User: The target is a DUF6415 family natural product biosynthesis protein from Streptomyces.

Target sequence: MAATRGDLDTVAELVKRALVPYNRKPDEVDIEVLVERLLDCGILLLTEVVDLDGAAAPLADWHELTSAGPGDGPLARWNYARGLARTLRRMLQLMPAAASR

Starting binder: MTIEDLEQVIEILNLILKLLRMIEEVKEQIEELQEEGSAGAKELVKLKKRKVRVLKDQVGGLIEILQEALAYIKERDAAEAKNNN

Computed backbone of the complex, before any changes:
């Protein structure tokens, strides 16, 4: 499945939402939804970045992070969402469409 | 700082400690594999070093969260002191 410009804009928005400061941490249900959406973003971006220069590290980190999964409780899941988001941001930065605006 | 604030800070610190313990455990596994030295052990060392890197990133994320929480508490308390004067 090829990513559209709208798909990339959606990924960037979800990354931003995950990386808001602690005082704006989403509630537990919103964190769960956010994690699911971030994981879907990963499925989308993995195929887009696999052949790009510099992709090996964020792909390996994504695999390691998702294999471990979230820890127990809302704080651990929040931290997991932020880790997913940071890794997706690294992938976005490799893509010409995201870099060009 | 309220009791609730302290409870939140303690929760963040406890999670940091949990991850640091996991890092130490993986480092011990790396040392054992390095002593073995086989080609298979060398490949596992690569994978486990990647795990350590990701765990360290997660700790860094929690330290950032801790800093944000402490800054929020400080700003909120300063604002309340102004309103009470």

Advisor: All structures and binding outcomes here are computed predictions, not measurements.

User: What does I65Q do in the binder's second helix?

Advisor: Ile65 rests against the target's Tyr22 and Arg82. The edit is expected to reduce affinity sharply. Glutamine keeps both neighbors and hydrogen-bonds to target Trp78, but binder Gln58 loses its hold on target Leu65 and Asn79, and binder Glu68 loses its salt bridge to Arg82. A polar amide may suit this aromatic patch poorly.

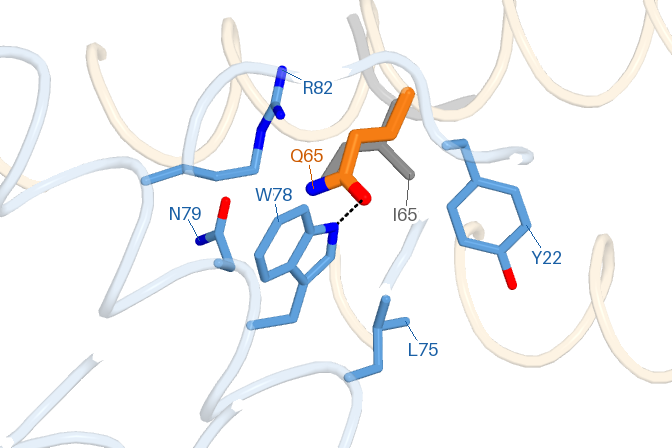
I65Q is shown near target Tyr22, Trp78 and Arg82, with the old side chain gray, the new one orange and target residues blue. Throughout, dashed lines are the polar contacts of just the one model drawn; the discussion ignores those that don't recur across predictions.

User: And I65V, at the same spot?

Advisor: Predicted affinity stays about level. Valine still reaches target Tyr22 and Arg82, so a slightly smaller nonpolar group seems adequate. The starting binder remains the incumbent.

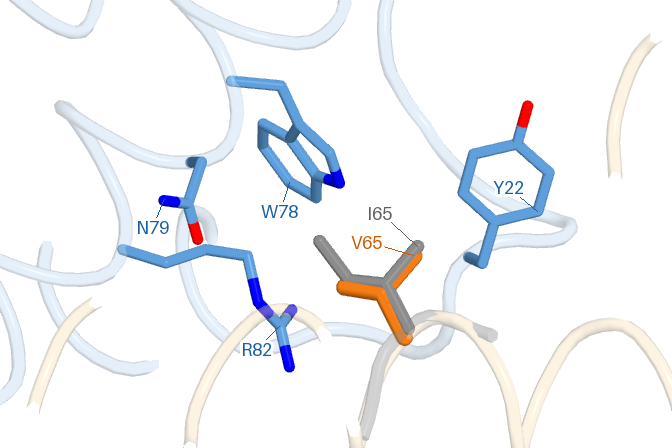
I65V is shown with target Tyr22 and Arg82.

User: What about L15V/Y72L?

Advisor: Leu15, in the binder's first helix, touches target Leu75 and Ala76, while Tyr72, in its second, meets target Asn23. This candidate is expected to reduce affinity greatly. Leu72 retains Asn23, but Val15 only grazes Leu75. Lost hydrophobic packing is a plausible cause, though either edit could be responsible.

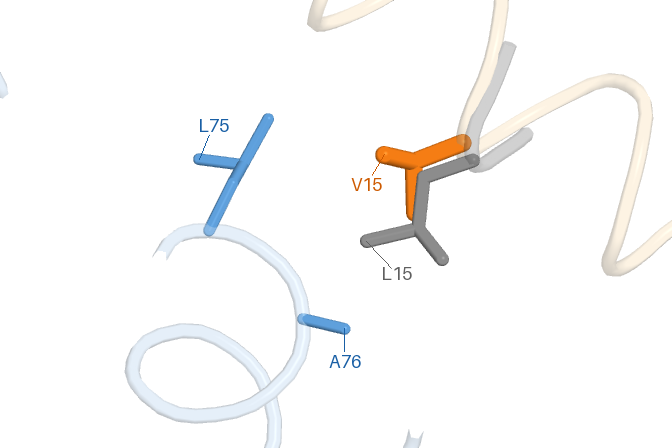
L15V is shown with target Leu75 and Ala76.

User: How does E11W/G61D fare?

Advisor: Binder Glu11 lies against target Leu75, and binder Gly61 just brushes target Asn79 and Arg86. A large reduction in affinity is expected, and no reliable binding arrangement emerges. The indole may be too bulky, or aspartate may not fit where glycine did.

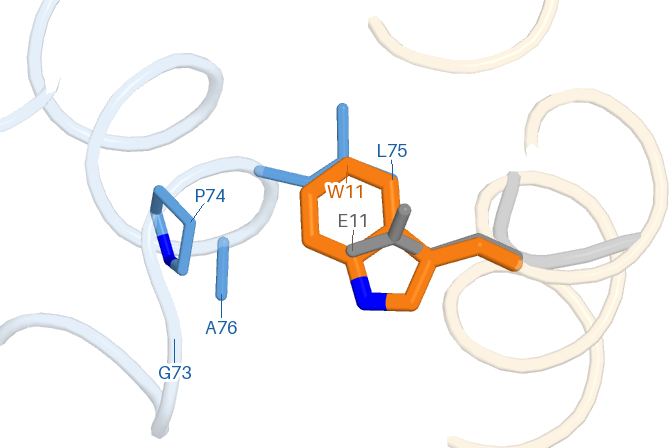
E11W is overlaid on the incumbent's pose near target Pro74 and Leu75.

User: What happens with R50V/I65Q?

Advisor: Arg50, in the binder's second helix, contacts target Ala60, and Ile65 sits on target Tyr22 and Arg82. The pair is expected to enhance affinity greatly and becomes the incumbent. Val50 touches both Ala60 and Glu64 of the target, while Gln65 again bonds to target Trp78. Since I65Q alone is unfavorable, the gain points to R50V, whose compact side chain probably fits this helix surface better than a long, flexible arginine.

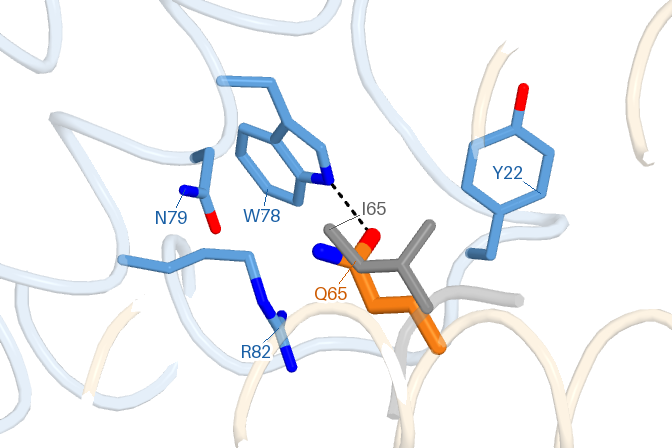
I65Q is shown with target Tyr22, Trp78 and Arg82.

User: What about Q58V/L62H?

Advisor: In the incumbent, Gln58 skims target Leu65, Asn79 and Arg86, and Leu62 leans on Asn79. These edits are expected to reduce affinity severely. The binder cannot be placed with confidence, so contacts cannot tell us which edit matters.

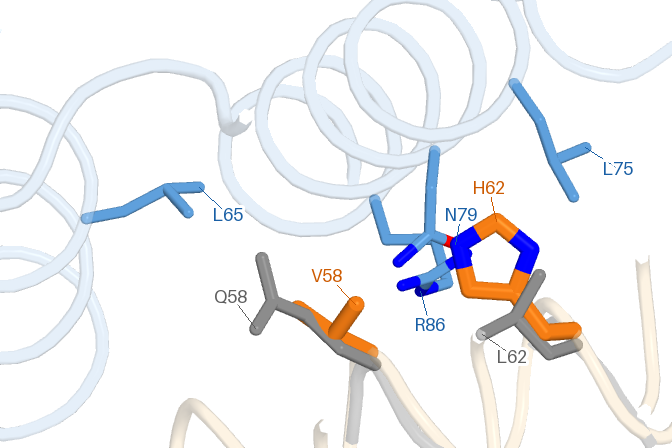
Q58V/L62H is overlaid on the incumbent's pose near target Leu65, Asn79 and Arg86.

User: And Q65L/E68S?

Advisor: Binder Gln65 touches target Tyr22 and Arg82 and bonds to Trp78, while binder Glu68 meets target Pro21. Together the edits are expected to enhance affinity, and both carry forward. The new leucine nestles against Tyr22 and Trp78, and Ser68 keeps Pro21 while hydrogen-bonding to the Tyr22 backbone. Nonpolar packing against the rings, the backbone bond or both could explain the gain.

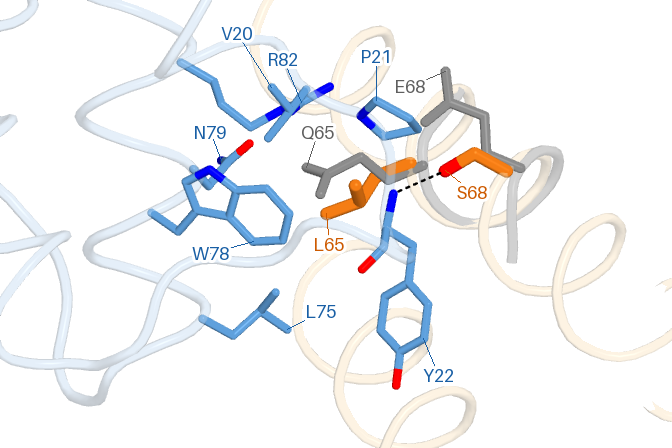
Q65L/E68S is shown with target Pro21, Tyr22 and Trp78.

User: How does V50Y compare?

Advisor: Binder Val50 spans target Ala60 and Glu64. Tyrosine there is expected to reduce affinity. It keeps only Ala60, suggesting that a large, flat ring sits less snugly than a branched side chain.

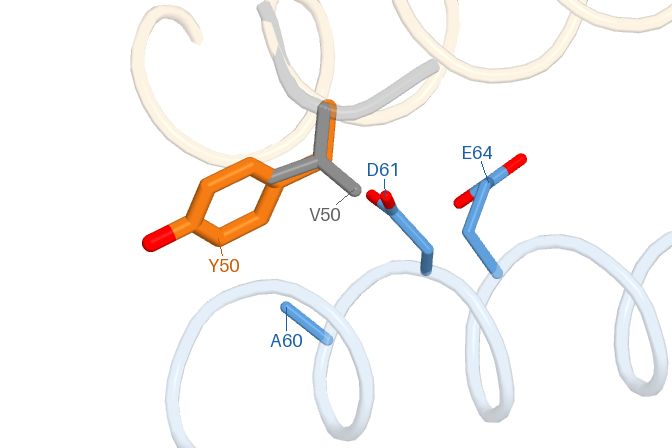
V50Y is shown with target Ala60 and Glu64.

User: What does L65W do?

Advisor: The binder's Leu65 contacts target Tyr22 and Trp78. Enhanced affinity is expected, making this candidate the incumbent. Tryptophan keeps both and adds target Pro21, Lys25 and Arg82. Its broad ring bridges the target's loop and helix, which probably outweighs binder Gln8 slipping off Tyr22 and binder Ser68 off Pro21.

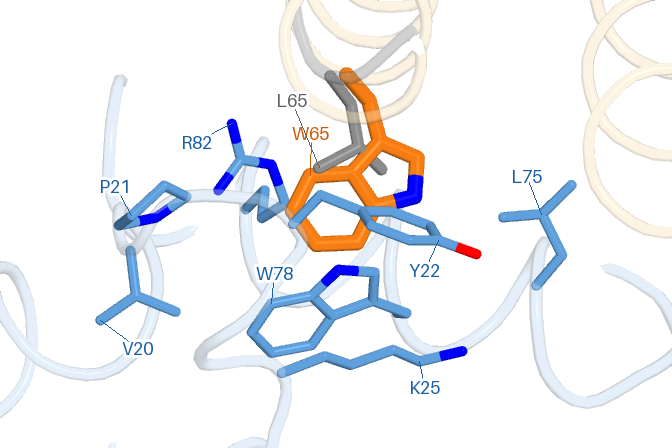
L65W is shown with target Pro21, Tyr22, Lys25, Trp78 and Arg82.

User: And I12W, in the first helix?

Advisor: Binder Ile12 rests on target Leu75. The edit is expected to reduce affinity. Trp12 keeps Leu75 and adds target Tyr22, which also gains a hydrogen bond from binder Gln8, so the contacts do not explain the decline.

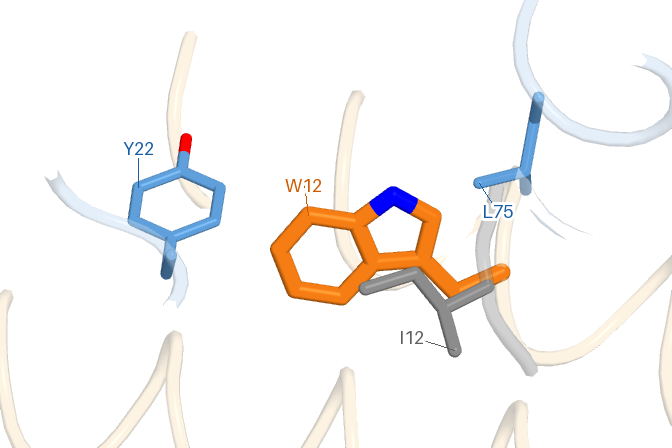
I12W is shown with target Tyr22 and Leu75.

User: What about W65I/Y72E?

Advisor: Binder Trp65 covers the patch around target Tyr22 and Trp78, and binder Tyr72 lies on target Tyr22 and Asn23. Affinity is expected to be reduced. Ile65 picks up target Leu75 but gives up Pro21 and Lys25, and Glu72 holds only Asn23. Thinner coverage of the target loop may outweigh polar contacts regained elsewhere, though the edits cannot be separated.

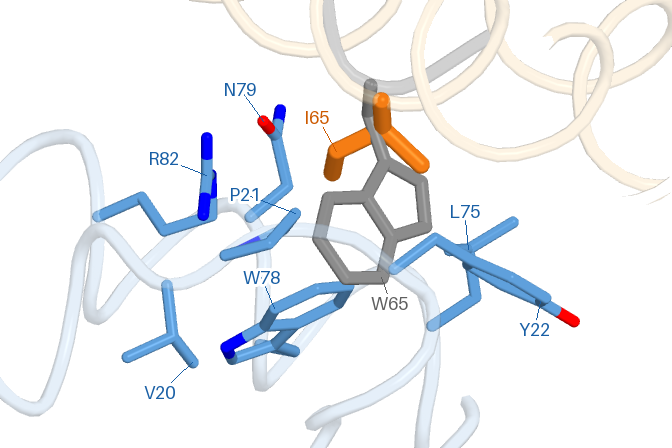
W65I is shown with target Pro21, Tyr22, Leu75 and Trp78.

User: How does Q8I fare?

Advisor: Gln8, in the binder's first helix, only grazes target Tyr22. Little change in affinity is expected, and the incumbent stays. Isoleucine makes firmer contact with the ring, but that apparently adds little.

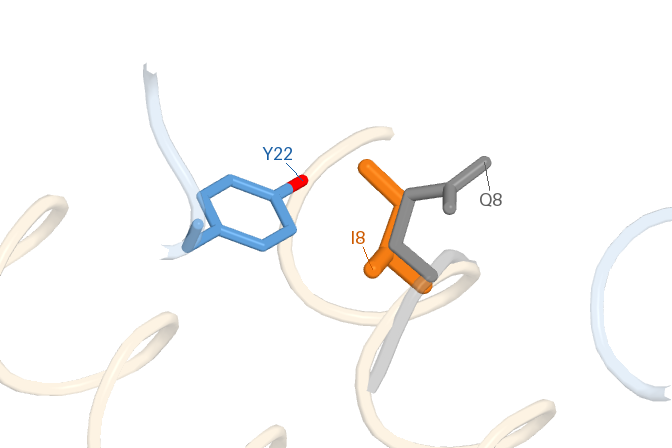
Q8I is shown with target Tyr22.

User: What happens with L15K/Y72E?

Advisor: Binder Leu15 covers target Leu75 and Ala76, and binder Tyr72 meets target Tyr22 and Asn23. The combination is expected to reduce affinity steeply, with no dependable bound structure. Placing a charge on the nonpolar Leu75 patch is probably costly, and losing the tyrosine ring may contribute.

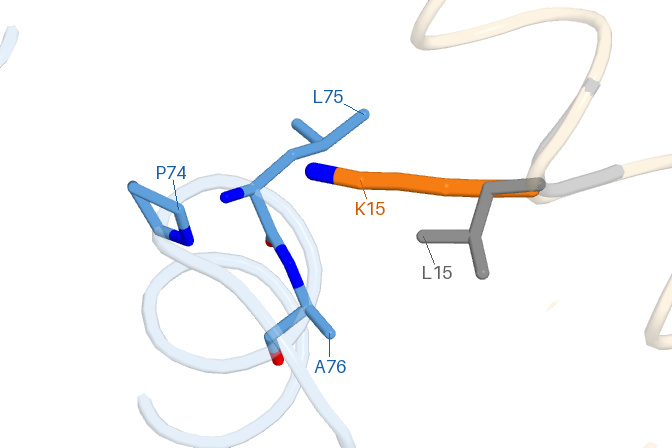
L15K is overlaid on the incumbent's pose near target Leu75 and Ala76.

User: And L19V?

Advisor: Leu19, in the binder's first helix, makes only glancing contact with target Asn79. Predicted affinity is essentially unchanged, so the incumbent keeps leucine. Valine has no consistent target contact, suggesting that this position contributes little.

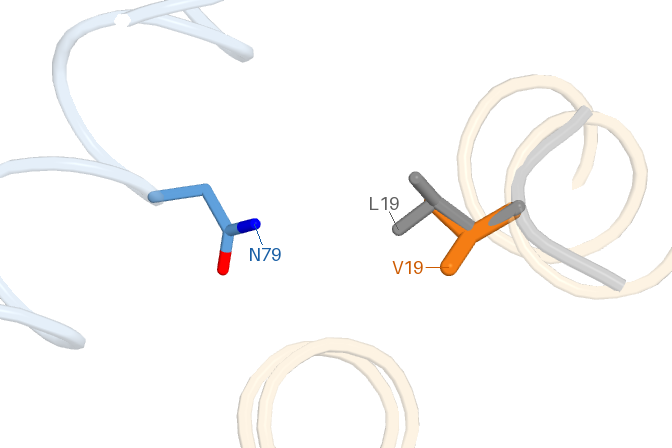
L19V is shown with target Asn79.

User: What about V50I/R53H?

Advisor: Binder Val50 touches target Ala60 and Glu64. Binder Arg53 forms a salt bridge with target Asp61 but sits near the target's similarly charged Arg90. This candidate is expected to leave affinity about the same and is not adopted. Ile50 preserves valine's contacts, and His53 hydrogen-bonds to Asp61. Relief from repulsion may offset the lost salt bridge.

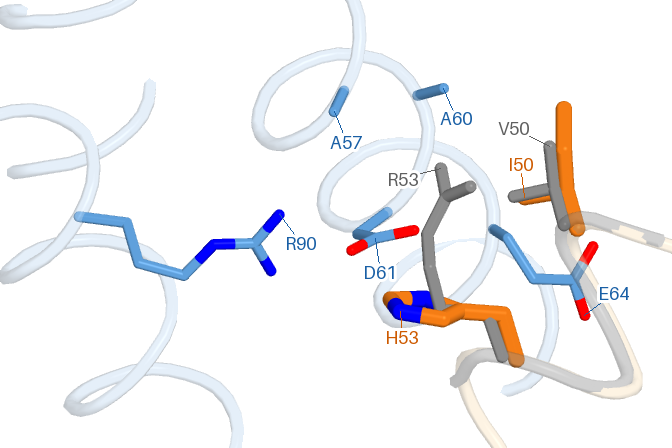
V50I/R53H is shown with target Ala60, Asp61, Glu64 and Arg90.

User: How does Q8K/R53L compare?

Advisor: Binder Gln8 brushes target Tyr22, and binder Arg53 pairs with target Asp61. The edits are expected to reduce affinity substantially, leaving the binder's placement uncertain. Unlike arginine or histidine, leucine offers Asp61 no polar partner, which may be the cause, although Lys8 cannot be excluded.

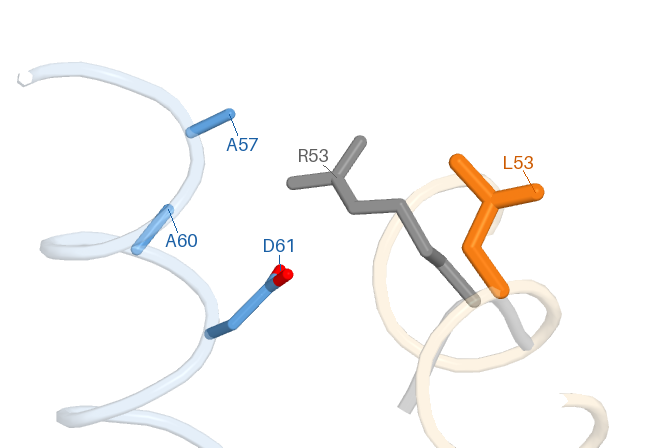
R53L is overlaid on the incumbent's pose near target Ala57, Ala60 and Asp61.

User: What does Q58F do?

Advisor: Binder Gln58 lightly touches target Leu65, Asn79 and Arg86. Phenylalanine is expected to reduce affinity greatly. The binder shifts on the target, and Phe58 meets target Leu46 instead, perhaps because the original interface has no room for the ring.

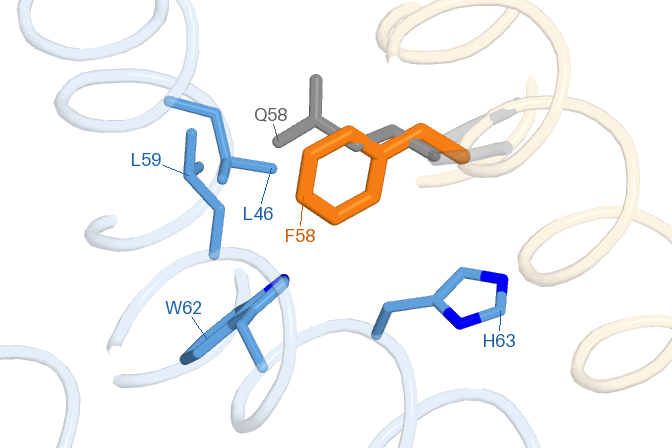
Q58F is shown near target Leu46, Leu59 and Trp62, with the old binder overlaid on the new pose.

User: Which candidate is best overall?

Advisor: The incumbent, carrying R50V/I65W/E68S, is expected to enhance affinity greatly over the start, and its interface is predicted with confidence.

Final sequence: MTIEDLEQVIEILNLILKLLRMIEEVKEQIEELQEEGSAGAKELVKLKKVKVRVLKDQVGGLIEWLQSALAYIKERDAAEAKNNN

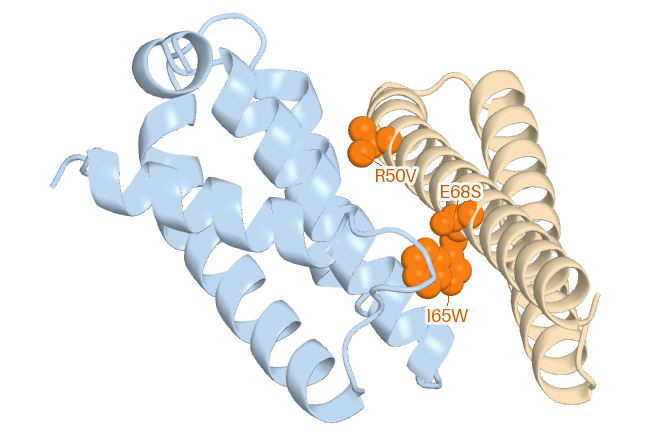
The final complex has the target in pale blue, the binder in pale orange and side chains that differ from the start as orange spheres.

User: What does this target want from a binder?

Advisor: The predictions favor nonpolar side chains sized to each patch. Binder position 50 suits valine or isoleucine against target Ala60 and Glu64, whereas position 65 does best with tryptophan, reaching from the target's Tyr22 loop to Trp78 and Arg82.

On the less direct evidence of paired edits, they also favor binder Leu15 on target Leu75 and Ala76, a polar partner for target Asp61 at binder position 53, and binder Ser68 and Tyr72 along the target loop.

They disfavor aromatic bulk at binder positions 12, 50 and 58, and glutamine at 65. Binder Glu11, Gly61 and Leu62 are safest left alone, since the paired edits that alter them are expected to reduce affinity sharply.